Target, a HigA family addiction module antidote protein from Acidaminococcus (possibly a single domain): MSNTIVYEDGTAFHPGSYLEDLLDDWQMTPAQFAHKLGKPLETVDQLLAGEIPVDLELASKLEEATEISAAAWLNLQFMFDEKVEAHKK

Starting binder, a 94-residue minibinder: SLPAMMKIMRRRLESALREAKSAAAKISSPEEAAEVLDREFAAGIRFIFRALLGPSDSEEEVEAFFRITEEIIEENGVEIPSYGEAKEEILRAR

Structure prediction before any mutation:
Amino acid sequence: MSNTIVYEDGTAFHPGSYLEDLLDDWQMTPAQFAHKLGKPLETVDQLLAGEIPVDLELASKLEEATEISAAAWLNLQFMFDEKVEAHKK
Amino acid sequence: SLPAMMKIMRRRLESALREAKSAAAKISSPEEAAEVLDREFAAGIRFIFRALLGPSDSEEEVEAFFRITEEIIEENGVEIPSYGEAKEEILRAR
């Protein structure tokens, strides 16, 4: 699954797409971020690929690692899920 | 951190403008297209603010949000007459 899904009338951004932008800005590898996050590299790779959702536990760890609130991470997940659901056939 | 939040703000706001432009592009009347662009982007601004800043905003983050929005409007050369009203409504609701 892609961390970004383009529809005719909008785009669904998985939280992993924002993380990708942050890592690029910080010039930080997924492995370095996994260490900072306290999660396996596989988890970070899956998040970046949009293959796992941000749940409460992951949002809490993301807050600690990025200083973006857990609530904001959960809202980004909600916005993604809502956009995807709106385009189901 | 504020620099991280600013990057997310900019990406979401740029996407909202792109979506509003896409909606406007489907309208044949130039006057109606401009109205759609204005309405859709202003709605996007309100939505993004609530999603990203409402849970735990600071004055610094709020100032950055509006600065970035205004930069995007200027950089893209678009007219968003409803922006002022949207900004005042957001600030009043805080």

The site is a mostly helical surface where target Y18, L22, I68, L76 and M79 form a hydrophobic patch, bordered by acidic D21 and D25 and basic K83. The binder lays its first helix across this patch, with support from its second.

Every structure and outcome here comes from computation, and none from measurement. Each mutant is built on and compared with the working design, initially the starting binder.

## Mutant 1: positions 19 and 52

E to A at position 19 with L to D at position 52 is expected to hurt badly. No reliable pose emerges. Alanine cannot keep the salt bridge to target K83, and aspartate puts a charge where leucine meets target L76. Either could be responsible.

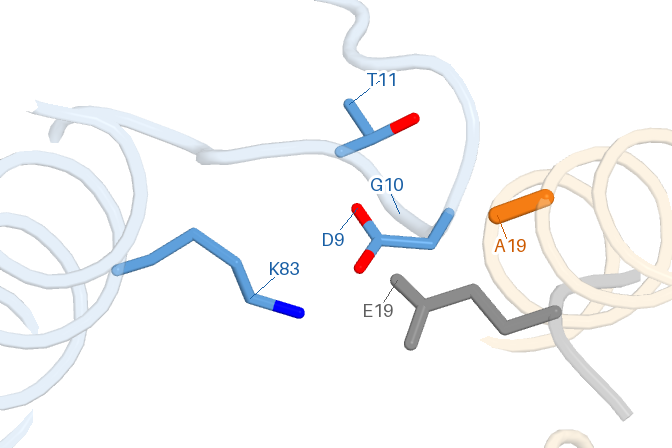
E to A at position 19, with the old side chain gray, the new one orange, and target D9, G10, T11 and K83 blue. These views use one predicted model apiece and draw its polar contacts as dashes; some don't hold up in repeat predictions, and the text doesn't count them.

## Mutant 2: position 11

R to Y at position 11 is expected to hurt severely, leaving the binder's placement uncertain. On the first helix, arginine touches target F13 and Y18, hydrogen bonds to S17 and pairs with D21. Tyrosine has no positive charge to sustain that pairing.

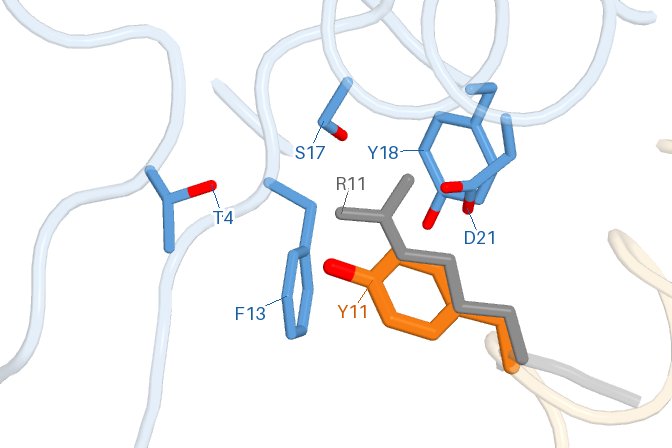
R to Y at position 11, beside target F13, S17, Y18 and D21.

## Mutant 3: positions 1 and 52

Together, S to N at position 1 and L to M at position 52 are expected to hurt. Binder S1 bonds to target T66 and E67 through its backbone, which asparagine could also do, and methionine stays hydrophobic. Without a dependable pose, the cause is unclear.

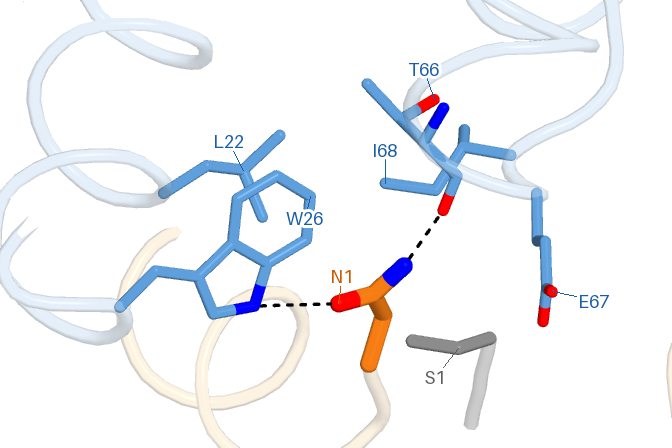
S to N at position 1, near target T66, E67 and I68.

## Mutant 4: positions 18 and 19

R to V at position 18 with E to W at position 19 is expected to help greatly, and both enter the working design. The salt bridge from position 19 to target K83 goes, and neither new first-helix residue holds a consistent contact. The binder shifts, its I8 reaching target L22 and its R11 pairing with target D24. The benefit may be indirect, and neither mutation can be credited alone.

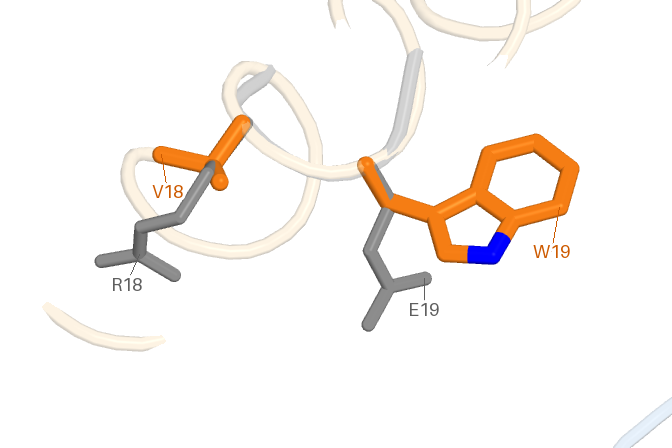
R to V at position 18 and E to W at position 19, with the old binder overlaid on the new pose.

## Mutant 5: positions 47 and 55

Combining F to P at position 47 with P to D at position 55 is expected to hurt badly. No trustworthy pose remains. In the working design, F47 covers target F13 and M79, while loop residue P55 rests on target A71 and N75. Both contacts are at risk, and proline may also distort the second helix.

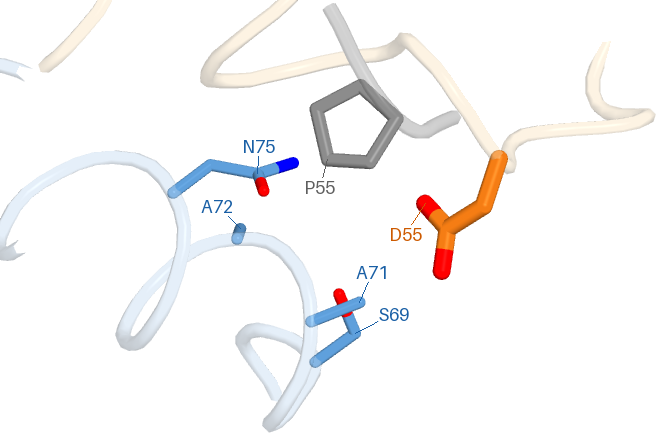
P to D at position 55, near target A71, A72 and N75.

## Mutant 6: position 51

A to I at position 51 is expected to hurt greatly, and the complex becomes uncertain. This second-helix alanine lies against target M79 while its backbone bonds to target N75. So close an approach probably leaves little room for a branched side chain.

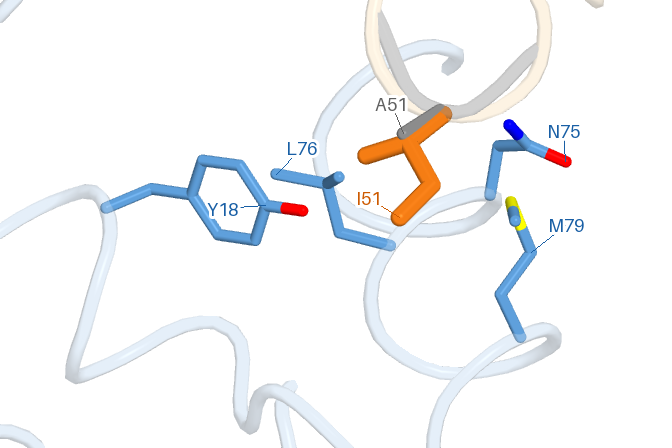
A to I at position 51, overlaid on the earlier pose with target N75, L76 and M79.

## Mutant 7: position 12

R to E at position 12 is expected to help, and it is carried forward. Arginine engages target S17, Y18 and D21. In a shifted pose, glutamate hydrogen bonds to target Y18, lies against L76 and M79, and pairs with K83. Binder I8 also reaches target L76, suggesting that the first helix sits better on the patch.

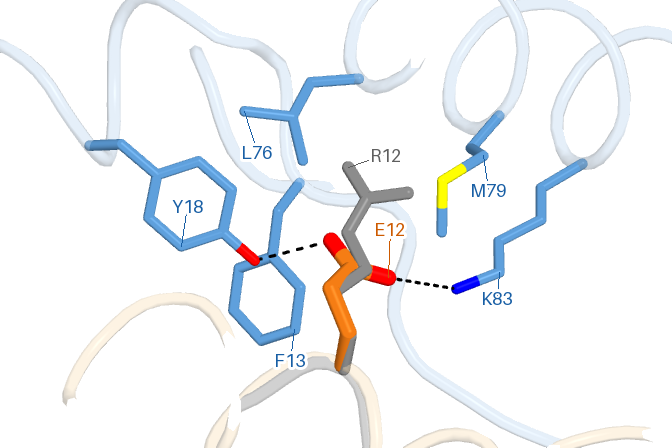
R to E at position 12, with the old binder overlaid on the new pose beside target Y18, L76, M79 and K83.

## Mutant 8: positions 12 and 47

The pair E to Q at position 12 and F to R at position 47 is expected to hurt. Glutamine keeps the hydrogen bond to target Y18 but loses L76, M79 and K83, while arginine gives up the ring's contacts with target F78 and M79. Both losses may contribute.

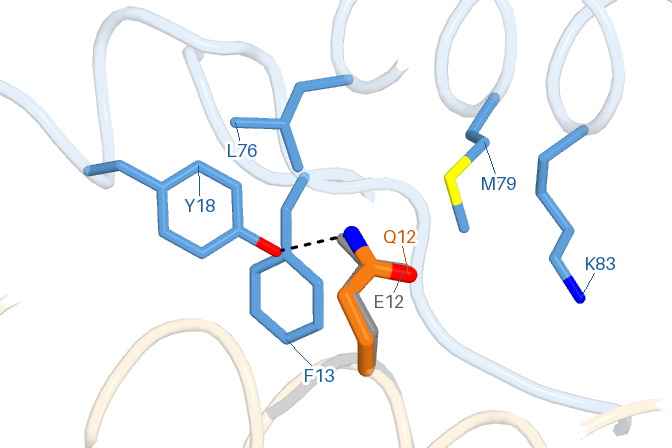
E to Q at position 12, among target Y18, L76, M79 and K83.

## Mutant 9: position 48

I to L at position 48 is expected to make little difference and is not kept. Leucine settles against target M79, which isoleucine only grazes, but binder F47 loses target F78. The two effects may cancel.

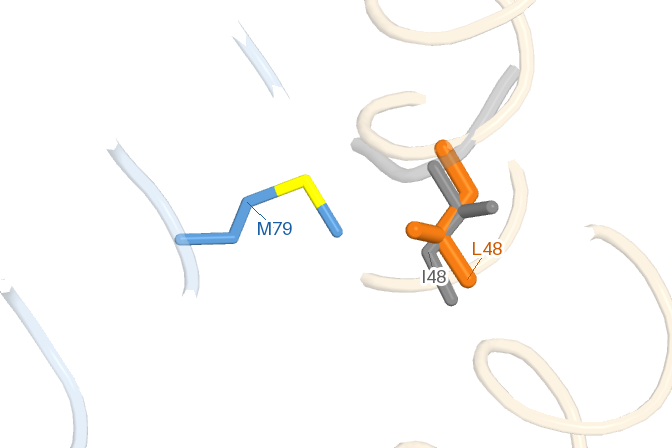
I to L at position 48, beside target M79.

## Mutant 10: position 11

R to F at position 11 is expected to hurt severely. The ring still meets target F13 and Y18, but the salt bridge to target D21 disappears, and binder V18 leaves target D9 and G10. Packing alone appears insufficient here.

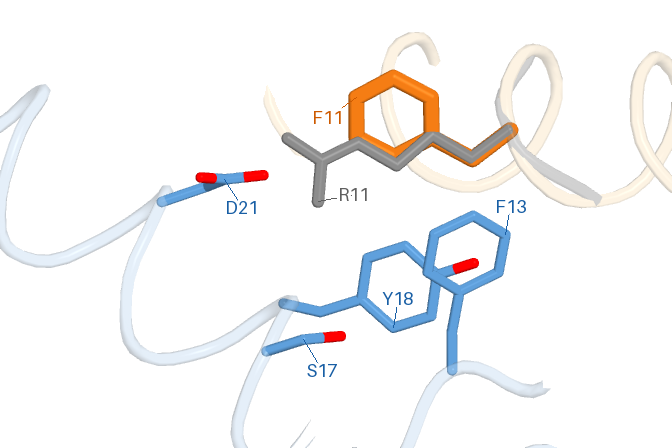
R to F at position 11, with target F13, S17, Y18 and D21.

## Mutant 11: positions 7 and 11

Changing K to L at position 7 and R to L at position 11 is expected to hurt badly, with no credible pose. Leucines cannot replace their respective salt bridges to target D25 and D21. Other position 11 mutations do similar damage alone, so position 7's share is unknown.

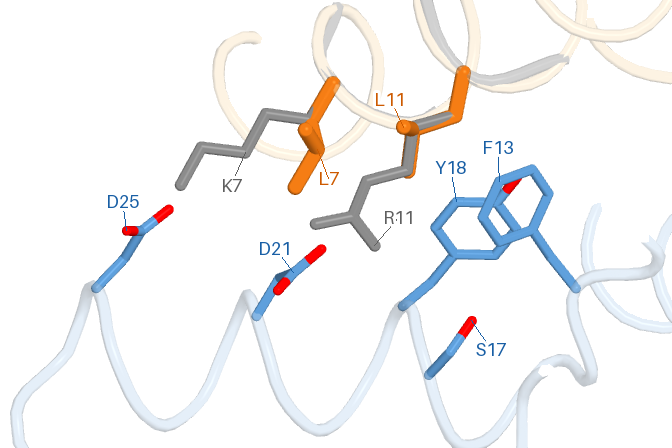
K to L at position 7 and R to L at position 11, overlaid on the earlier pose with target Y18, D21 and D25.

## Mutant 12: position 52

L to F at position 52 is expected neither to help nor to hurt, so leucine stays. The larger ring extends contact from target L76 to A72 and M79. Other contacts rearrange, with binder E12 and S15 both losing target K83, which may offset the added packing.

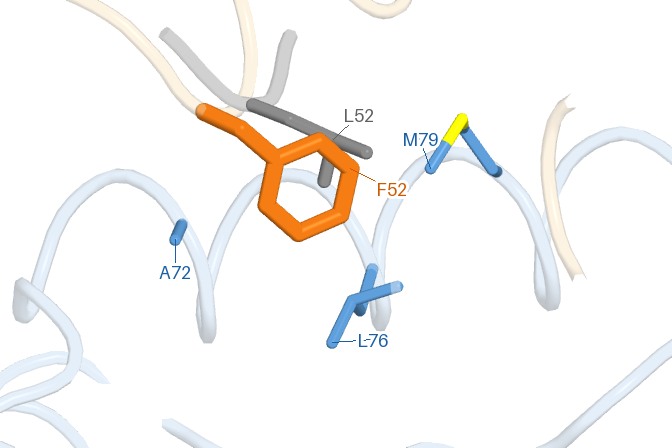
L to F at position 52, against target A72, L76 and M79.

## Mutant 13: position 18

Little change is expected from V to E at position 18, and valine remains. Glutamate keeps the contact with target G10 but drops D9, suggesting that this position is fairly tolerant.

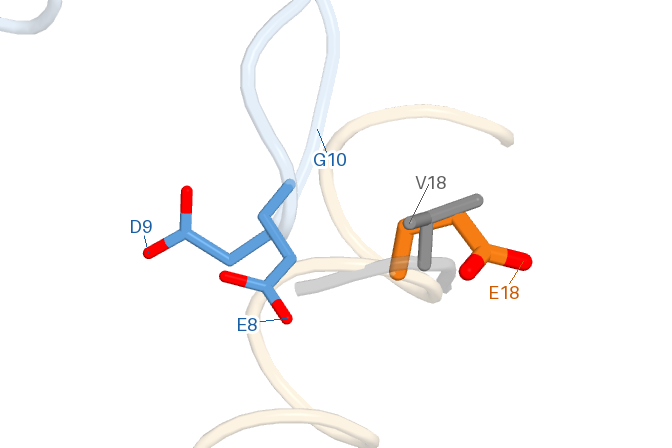
V to E at position 18, near target E8, D9 and G10.

## Mutant 14: position 11

R to K at position 11 is expected to help and joins the working design. Lysine retains target F13, Y18 and the D21 salt bridge, and adds a hydrogen bond to S17. Binder A4 and I8 gain target I68, although binder E12 and S15 lose target K83. The smaller charged group may let the helix fit more snugly.

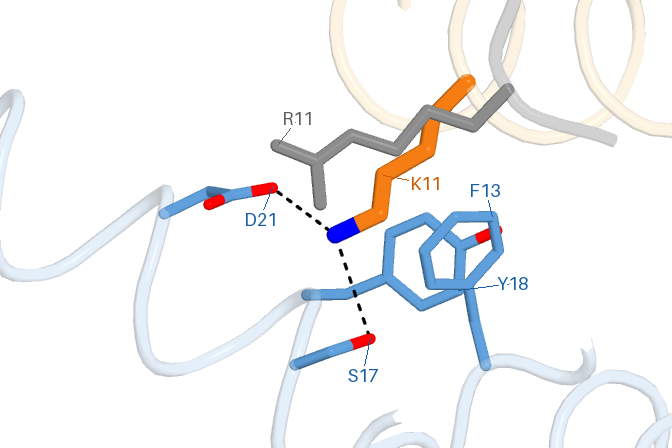
R to K at position 11, among target F13, S17, Y18 and D21.

## Mutant 15: positions 11 and 48

K to A at position 11 plus I to R at position 48 is expected to hurt. The binder adopts a different pose, where alanine loses the bonds to target S17 and D21 and only skims the patch. Position 48 trades a faint contact with target M79 for one with N75. The two effects cannot be separated.

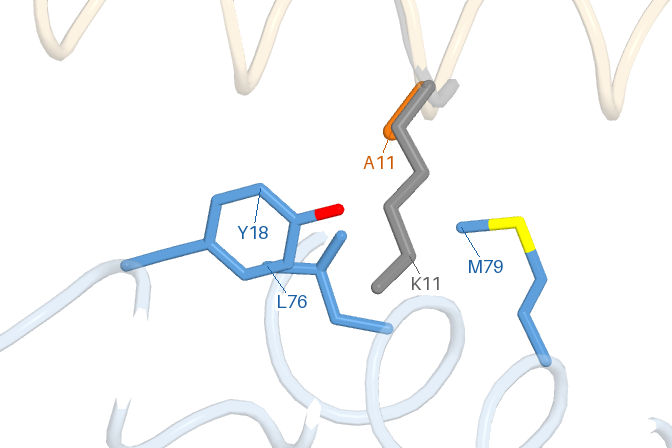
K to A at position 11, with the old binder overlaid on the new pose near target Y18, L76 and M79.

## Mutant 16: position 12

E to F at position 12 is expected to hurt greatly, and no convincing pose results. Phenylalanine cannot make glutamate's hydrogen bond to target Y18, and its ring may crowd target L76 and M79.

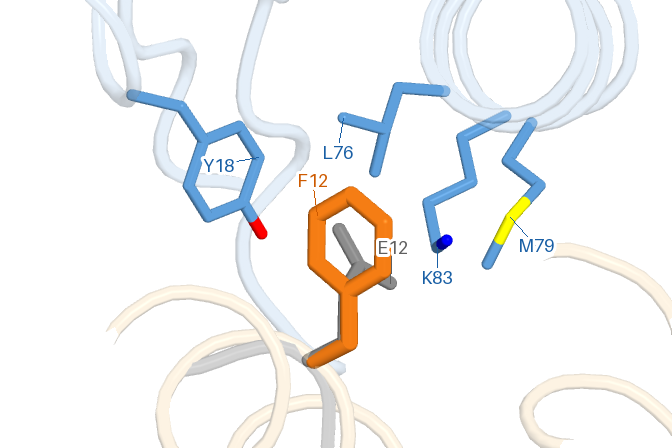
E to F at position 12, overlaid on the earlier pose with target Y18, L76, M79 and K83.

## Mutant 17: positions 12 and 22

Together, E to M at position 12 and S to N at position 22 are expected to hurt. Methionine preserves the packing but not the hydrogen bond to target Y18, and binder L52 loses target L76. Asparagine keeps serine's contacts with target D9, so position 12 is the likelier cause, though it is not isolated.

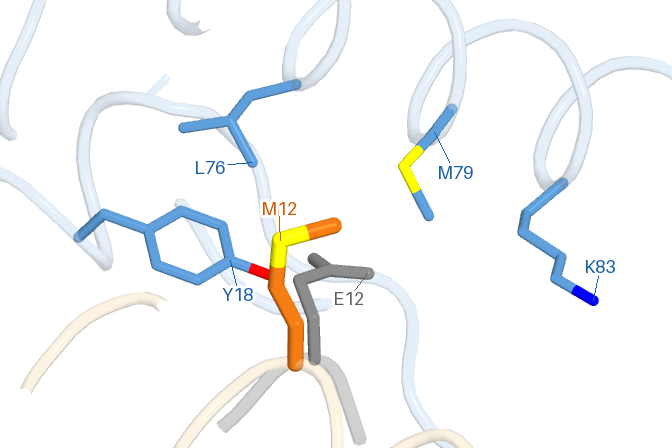
E to M at position 12, beside target Y18, L76, M79 and K83.

## Mutant 18: position 11

K to V at position 11 is expected to hurt severely, leaving no reliable placement. Short and nonpolar, valine can reproduce neither the salt bridge to target D21 nor the hydrogen bond to target S17, which probably explains the loss.

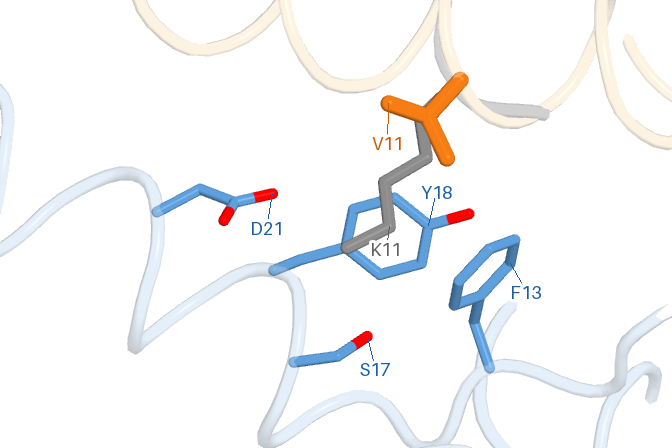
K to V at position 11, overlaid on the earlier pose with target F13, S17, Y18 and D21.

## The final design and what the target favors

The best design overall is mutant 14, predicted to bind far better than the start. It carries R to K at position 11, R to E at position 12, R to V at position 18 and E to W at position 19.

Final binder: SLPAMMKIMRKELESALVWAKSAAAKISSPEEAAEVLDREFAAGIRFIFRALLGPSDSEEEVEAFFRITEEIIEENGVEIPSYGEAKEEILRAR

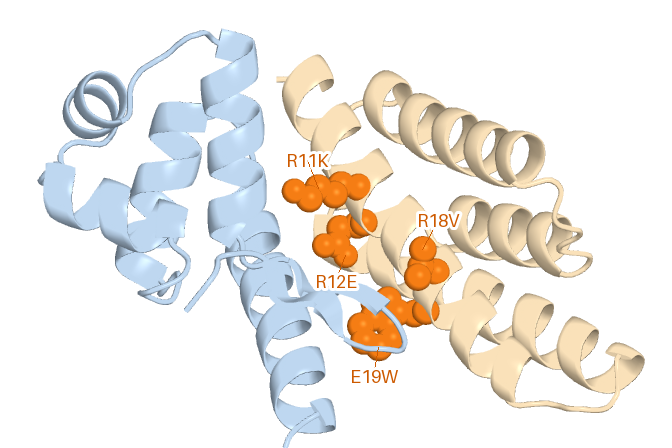
The whole final complex, with the target pale blue, the binder pale orange and the side chains that differ from the start as orange spheres.

The predictions favor a first helix that covers the hydrophobic patch while satisfying its polar groups. Binder A4, M5 and I8 supply nonpolar contact around target I68, and binder K7 pairs with target D25. Position 11 favors a long, positive side chain, lysine over arginine, that crosses target F13 and Y18 to reach D21. Position 12 favors glutamate, which combines packing with a hydrogen bond to target Y18. Farther along, binder W19 ends up against target Y7, D9 to T11, K83 and H87, although its individual contribution is untested.

On the second helix, the predictions favor keeping F47 against target F78 and M79, a small residue at position 51 beside target N75, and leucine or phenylalanine at position 52 over target L76. Extra packing at positions 48 and 52 brings no clear predicted gain. The clearest things to avoid are uncharged residues at position 11, phenylalanine at position 12 and branched bulk at position 51.